Tuning a minibinder against phosphoglycerate mutase

This site on a Planctomycetota phosphoglycerate mutase posed a problem of mixed chemistry. Aromatic and aliphatic side chains lay among charged ones, so a binder had to cover greasy surface without stranding charges away from water or a partner.

The target sequence: MSRTVTLVRHPPVADSIVGFCYGASDVPLGPEGIAVARELVVILSQRSVTRIVHTGLSRTAVVAEGLAERIGIPTVADFRLRERHFGTWELRRWDDIYAETGEEMMGIIQAPDSWRPPGGETLFEMRDRALAWYHELPADGHSIAIAHGGPIAAILGTLQGVPAAEWVKLIPRPGQIVSIS

The starting minibinder, 69 residues long: MKKEFKFTEEEKKLISLASKILIEVPGKEGEKFLEKIDEKREKFKTSKDYVAYMIYKFFKYLAFDDPEV

Modelled complex:
Amino acid sequence: MSRTVTLVRHPPVADSIVGFCYGASDVPLGPEGIAVARELVVILSQRSVTRIVHTGLSRTAVVAEGLAERIGIPTVADFRLRERHFGTWELRRWDDIYAETGEEMMGIIQAPDSWRPPGGETLFEMRDRALAWYHELPADGHSIAIAHGGPIAAILGTLQGVPAAEWVKLIPRPGQIVSIS
Amino acid sequence: MKKEFKFTEEEKKLISLASKILIEVPGKEGEKFLEKIDEKREKFKTSKDYVAYMIYKFFKYLAFDDPEV
Repeated sequence: MSRTVTLVRHPPVADSIVGFCYGASDVPLGPEGIAVARELVVILSQRSVTRIVHTGLSRTAVVAEGLAERIGIPTVADFRLRERHFGTWELRRWDDIYAETGEEMMGIIQAPDSWRPPGGETLFEMRDRALAWYHELPADGHSIAIAHGGPIAAILGTLQGVPAAEWVKLIPRPGQIVSIS
Repeated sequence: MKKEFKFTEEEKKLISLASKILIEVPGKEGEKFLEKIDEKREKFKTSKDYVAYMIYKFFKYLAFDDPEV
């Protein structure tokens, strides 16, 4: 029994929102990100694909919809693959959040099961929904998911037995393609 | 004349973890980044605030490829 899963981190967002916490907020790709999205569609279209998934956010949907149109397979959204929800921190500059919260920021790494930004998710809550998606995939075929750094790292880290505090090292670069056999 | 902190055991673990990861990840200038963080010691009154700053900048570097210290 084998299936193939390919995870792709969305391309770079607009320059005007670099340095912001955007999490599950819908922010757009920039011109560089759009160019990378077009390149990804070409690269991914060269593979045998049975399912295309995105997260419902425009930065992932642009790639998935372009791929779907190019190869003639529909794409669907699955919100379980969205970036970690950062609650009231979203759409603020990370530097401003840090200046306001100080050492509370260490909760991002230190308390994966219990700490959350106000109104947001713990690391493990985000992990659990991403893994639920991964484990519900059909036993055969090739699924391509266009998603975000956090959920991809959580899936990879869990499958590889990496401690949660180290998952940050597994975050792919924007536009990077990661295959799971 | 660098400020010397007496780090708690928890703080030592965080520093060690971040340093290890930064050295391991290919394509990052982890040693240079750590040197820049070390130069910021003078700006902090306590080890707790310094480590929080280090962890924050570490997170931004790895999660968003933002090496600014």

The binder's third helix ran past the target's Trp94, Tyr98 and Met106, while its first helix lay beside the target's Glu166 and Lys169. All structures and effects described here came from computation, not experiment.

The first trial scored Y53L, in helix 3, and the predicted verdict was severely detrimental. The binder's Tyr53 had rested against the target's Tyr98, and with leucine the complex could not be modelled reliably. A branched aliphatic group was probably a poor substitute for the ring.

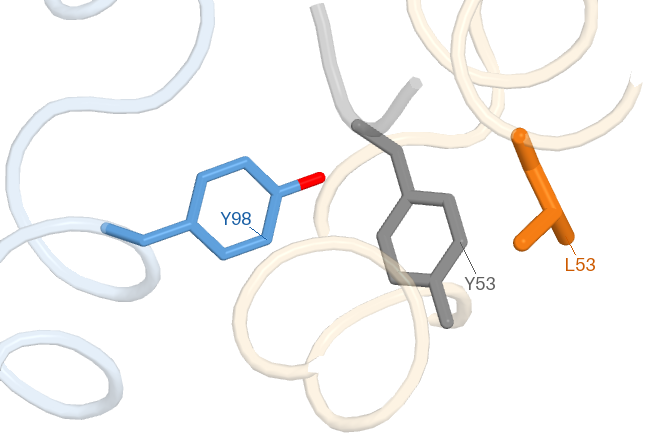
Y53L overlaid on the earlier pose beside target Tyr98, with the old side chain gray, the new one orange and target residues blue. Here and below, any dashes link polar atoms that lie close in one sampled model; a bond that most other predictions lack is treated as absent in the text.

For the L17K variant, predicted binding strength shrank sharply. Leu17, in the binder's helix 1, had nestled against the target's Ala165 and Glu166. Lysine only grazed Glu166 despite its opposite charge, and the binder also lost its Lys20 salt bridge and its Leu14 contact with target Gln110.

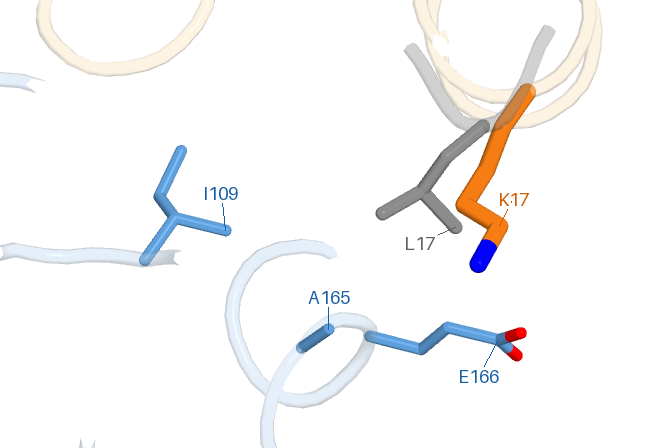
L17K with target Ile109, Ala165 and Glu166.

A63M, at the end of helix 3, made modelled binding weaker. Methionine kept alanine's backbone hydrogen bond to the target's Arg9 and added contact with target Ile171, so the contacts did not explain the decline.

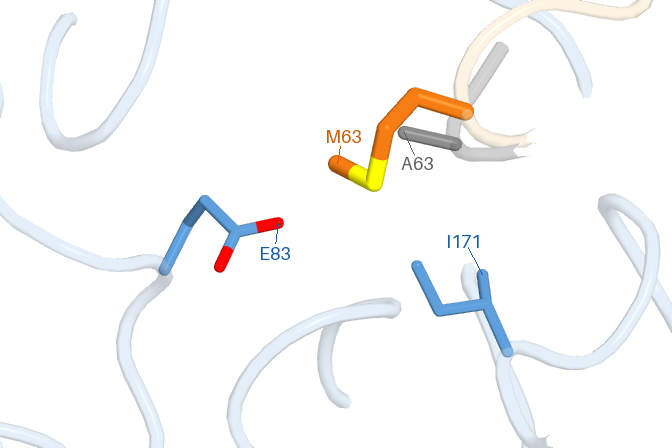
A63M with target Glu83 and Ile171.

By the model's reckoning, the Y56K variant was a far weaker binder than the running best. In helix 3, the binder's Tyr56 had sat among the target's Trp94, Tyr98 and Met105, hydrogen bonding to the Asp95 side chain and the backbone of Trp94 and Asp95. Lysine gave no trustworthy placement, suggesting that a charge complementary to Asp95 could not replace the ring and hydroxyl.

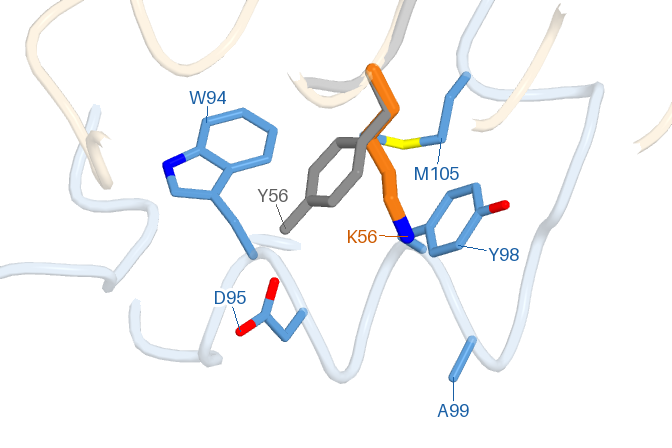
Y56K overlaid on the earlier pose, with target Trp94, Asp95, Tyr98 and Met105.

For this binder, F64V was predicted to be about binding-neutral and was not kept. Valine, like phenylalanine, touched the target's Trp94 from the tip of helix 3, which may explain the tolerance, although binder Leu17 slipped off target Ala165.

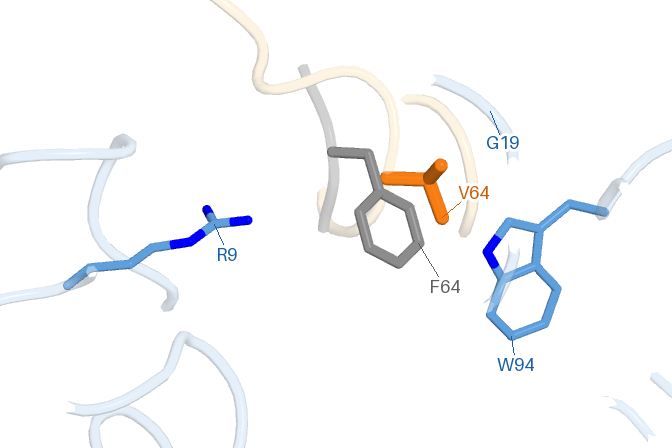
F64V with target Arg9, Gly19 and Trp94.

The computed verdict on Y56D was strongly detrimental. As with lysine, removing the binder's Tyr56 left no dependable model of the complex. Aspartate lacked the ring and would presumably also have been repelled by the target's Asp95.

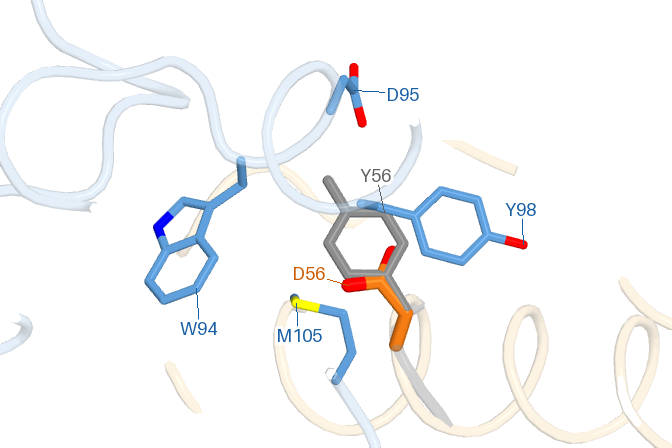
Y56D overlaid on the earlier pose, with target Trp94, Asp95, Tyr98 and Met105.

With A52P, the expected strength of binding shrank. Proline retained alanine's contacts with the target's Glu103 and Met106, but its surroundings shifted, and binder Lys48 lost its salt bridge to Glu103. Lacking a backbone amide hydrogen, proline may have strained helix 3.

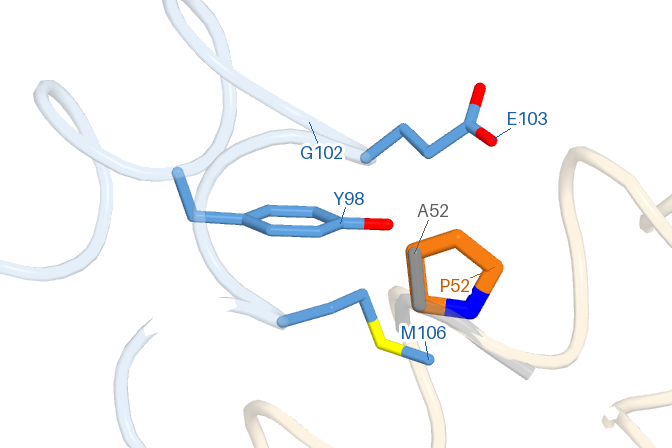
A52P with target Tyr98, Gly102, Glu103 and Met106.

L14I made predicted binding weaker. From helix 1, the binder's Leu14 had reached both Met106 and Gln110 of the target, whereas isoleucine reached only Gln110. Moving the branch point nearer the backbone apparently cost a useful hydrophobic contact.

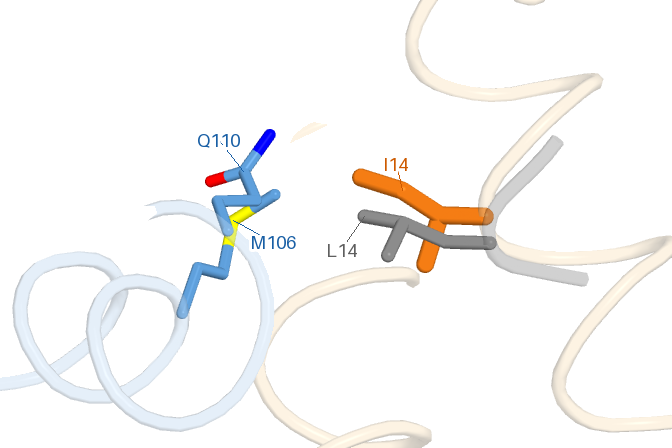
L14I with target Met106 and Gln110.

The model rated L17Q a weaker binder than the running best. Leucine's snug fit against the target's Ala165 and Glu166 dwindled to a brush with Ala165. Together with the lysine result, this suggested a preference for a nonpolar side chain.

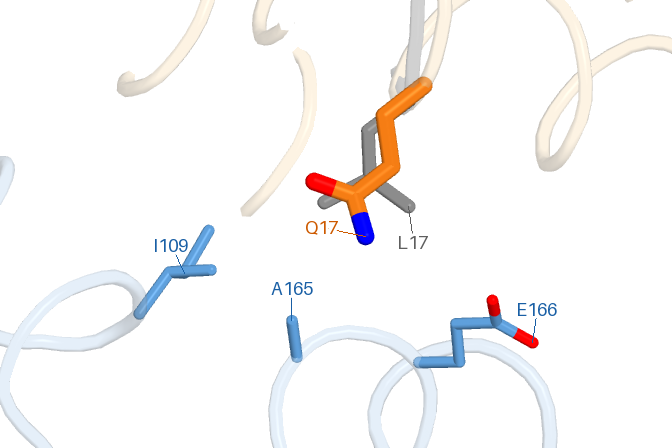
L17Q with target Ile109, Ala165 and Glu166.

P26R helped predicted binding and became the running best. The binder's Pro26, in helix 1, had made no lasting contact with the target, and arginine put a positive charge near the target's Arg173. Like charges ordinarily repel, so the contacts left this gain unexplained.

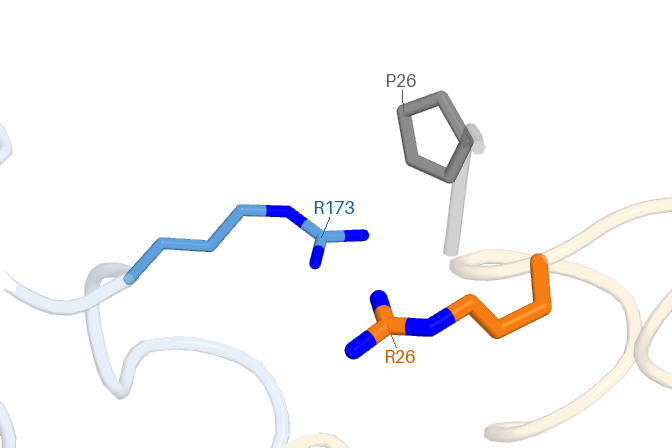
P26R near target Arg173, with the old binder overlaid on the new pose.

Scored on that background, D49E was predicted to be beneficial and was carried forward too. The binder's Asp49, early in helix 3, had only skimmed the target's Tyr98, and glutamate skimmed both Tyr98 and Glu103. Such faint contacts explained little, though glutamate's greater tendency to form helices may have contributed.

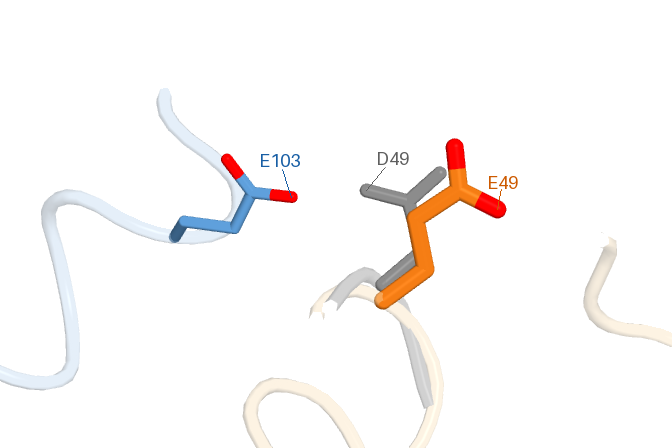
D49E with target Glu103.

For the Y53W variant, computed binding strength fell. Tryptophan kept tyrosine's packing against the target's Tyr98 and even added a backbone hydrogen bond to it, so no lost contact accounted for the drop. Since leucine had also fared poorly, the position seemed to prefer a ring of tyrosine's dimensions.

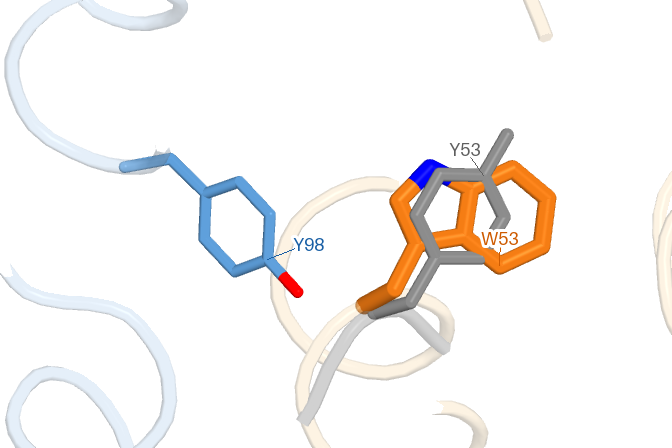
Y53W with target Tyr98.

I37L made essentially no difference to predicted binding and was not retained. This position lay in the binder's helix 2, where neither side chain engaged the target consistently.

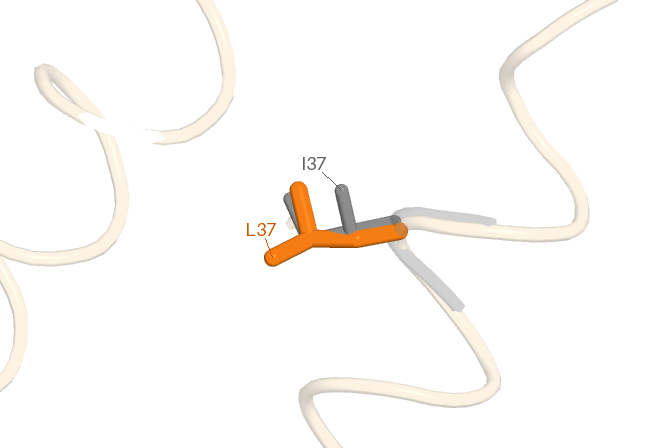
I37L, with no target residue near enough to be drawn.

By the model's reckoning, K48W was about as good a binder as the running best, which stayed unchanged. In helix 3, tryptophan exchanged lysine's salt bridge to the target's Glu103 for a hydrogen bond and added packing against target Met106. Among other shifts, binder Lys57 gained a salt bridge to target Asp95, while binder Glu24 lost one to target Lys169. The gains and losses plausibly cancelled.

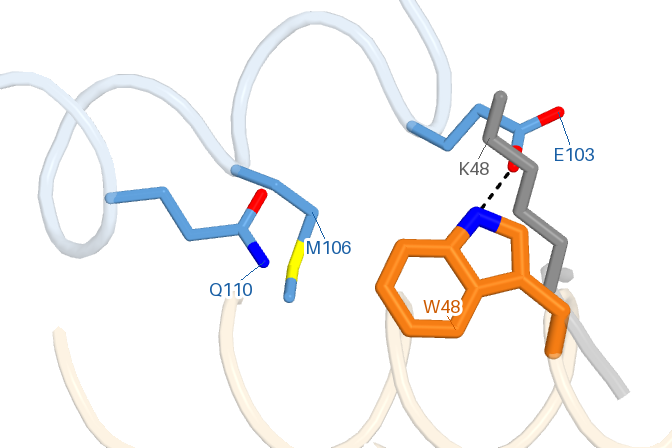
K48W with target Glu103, Met106 and Gln110.

L17E hindered modelled binding. Leucine's contacts with the target's Ala165 and Glu166 disappeared, as did the binder's Glu24 salt bridge, though some contacts formed elsewhere. Repulsion from Glu166 may have mattered, but positive, neutral and negative replacements had now all fallen short, pointing to lost hydrophobic packing as the shared cause.

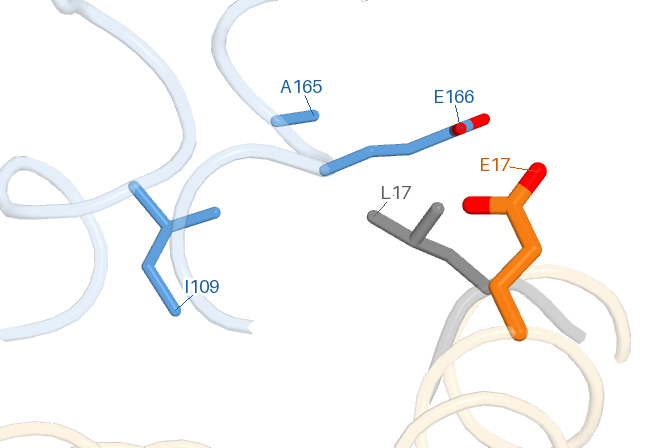
L17E with target Ile109, Ala165 and Glu166.

The predicted verdict on K20Y, in helix 1, was detrimental. In the running best, the binder's Lys20 made only glancing contact with the target's Glu166, and tyrosine did the same. The contacts did not distinguish them, although losing a positive charge near that glutamate could have hurt.

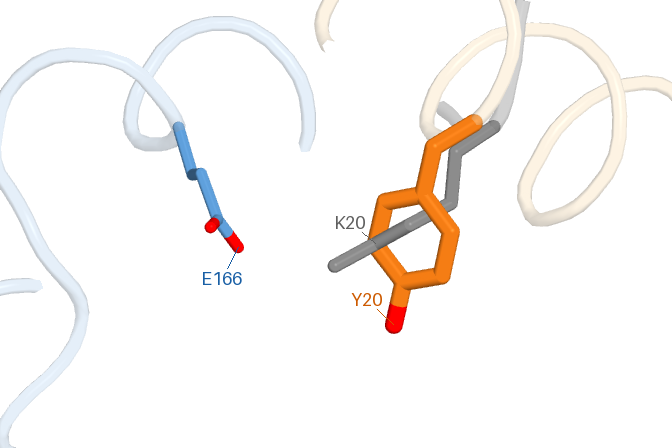
K20Y with target Glu166.

For the A63Y variant, predicted binding strength grew, and the mutation joined P26R and D49E in the running best. Tyrosine preserved the backbone hydrogen bond to the target's Arg9, settled against its Glu83, Phe86, Gly150 and Ile171, and hydrogen bonded to Glu83. The binder's Leu14 and Ile21 also gained packing, while its Lys60 lost a salt bridge to target Asp95. Given methionine's earlier result, the benefit probably came from the ring's shape and polar tip rather than bulk alone.

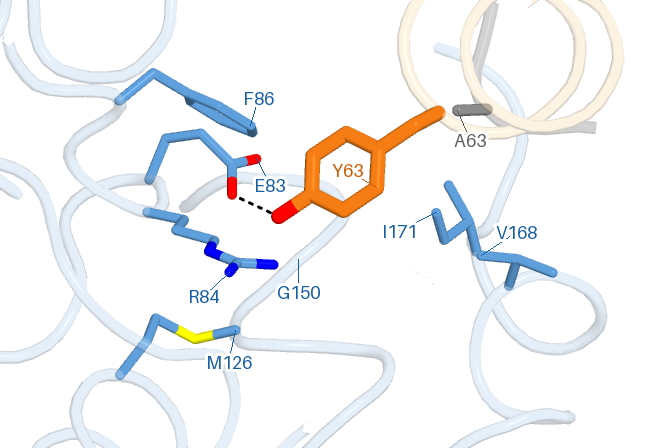
A63Y with target residues including Glu83, Phe86, Gly150 and Ile171.

Y63H made expected binding far weaker. Histidine kept the contacts with the target's Arg9 and Ile171 but lost those with Glu83, Phe86 and Gly150, leaving the same pattern as methionine. Binder Phe64 also lost touch with target Cys21, although the binder's Lys60 salt bridge returned. The smaller ring seemed too short to span the pocket.

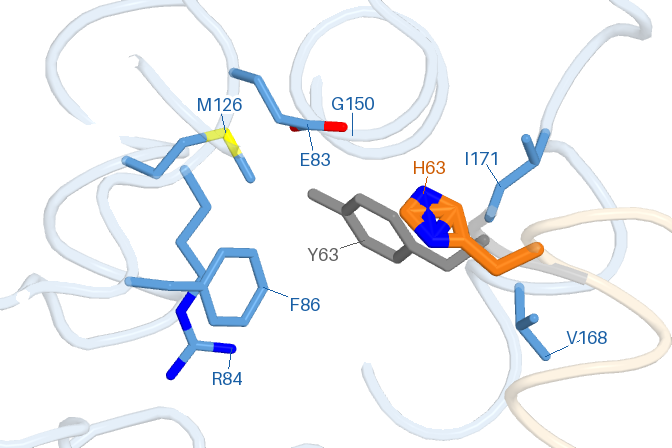
Y63H with target residues including Glu83, Phe86, Gly150 and Ile171.

The best design overall carried P26R, D49E and A63Y. It was predicted to bind far better than the starting design, with a confidently modelled interface.

Its sequence: MKKEFKFTEEEKKLISLASKILIEVRGKEGEKFLEKIDEKREKFKTSKEYVAYMIYKFFKYLYFDDPEV

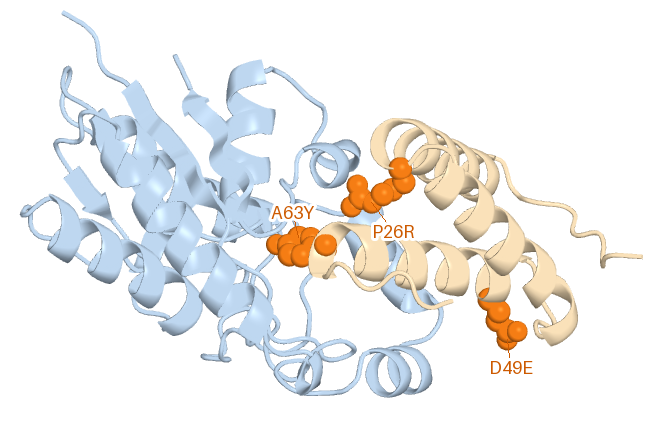
The final complex, with the target pale blue, the binder pale orange and the side chains changed by P26R, D49E and A63Y as orange spheres.

For this target, the predictions favored an interface carried by three tyrosines on the binder's helix 3. Tyr53 supplied a ring against target Tyr98, Tyr56 combined packing among target Trp94, Tyr98 and Met105 with hydrogen bonding to Asp95, and Tyr63 reached into the pocket by target Glu83 and Phe86. On helix 1, they favored Leu14 against target Met106 and Leu17 against target Ala165 and Glu166. Arginine at binder position 26 and glutamate at 49 were preferred for less clear reasons, as was lysine over tyrosine at 20, while positions 37, 48 and 64 each tolerated the replacement tried.

The predictions argued against polar or charged side chains at binder position 17, isoleucine at 14, proline at 52 and a charge in place of the ring at 56. At 53 and 63, even the other aromatic residues tried fell short, so the favored choice at both was tyrosine itself.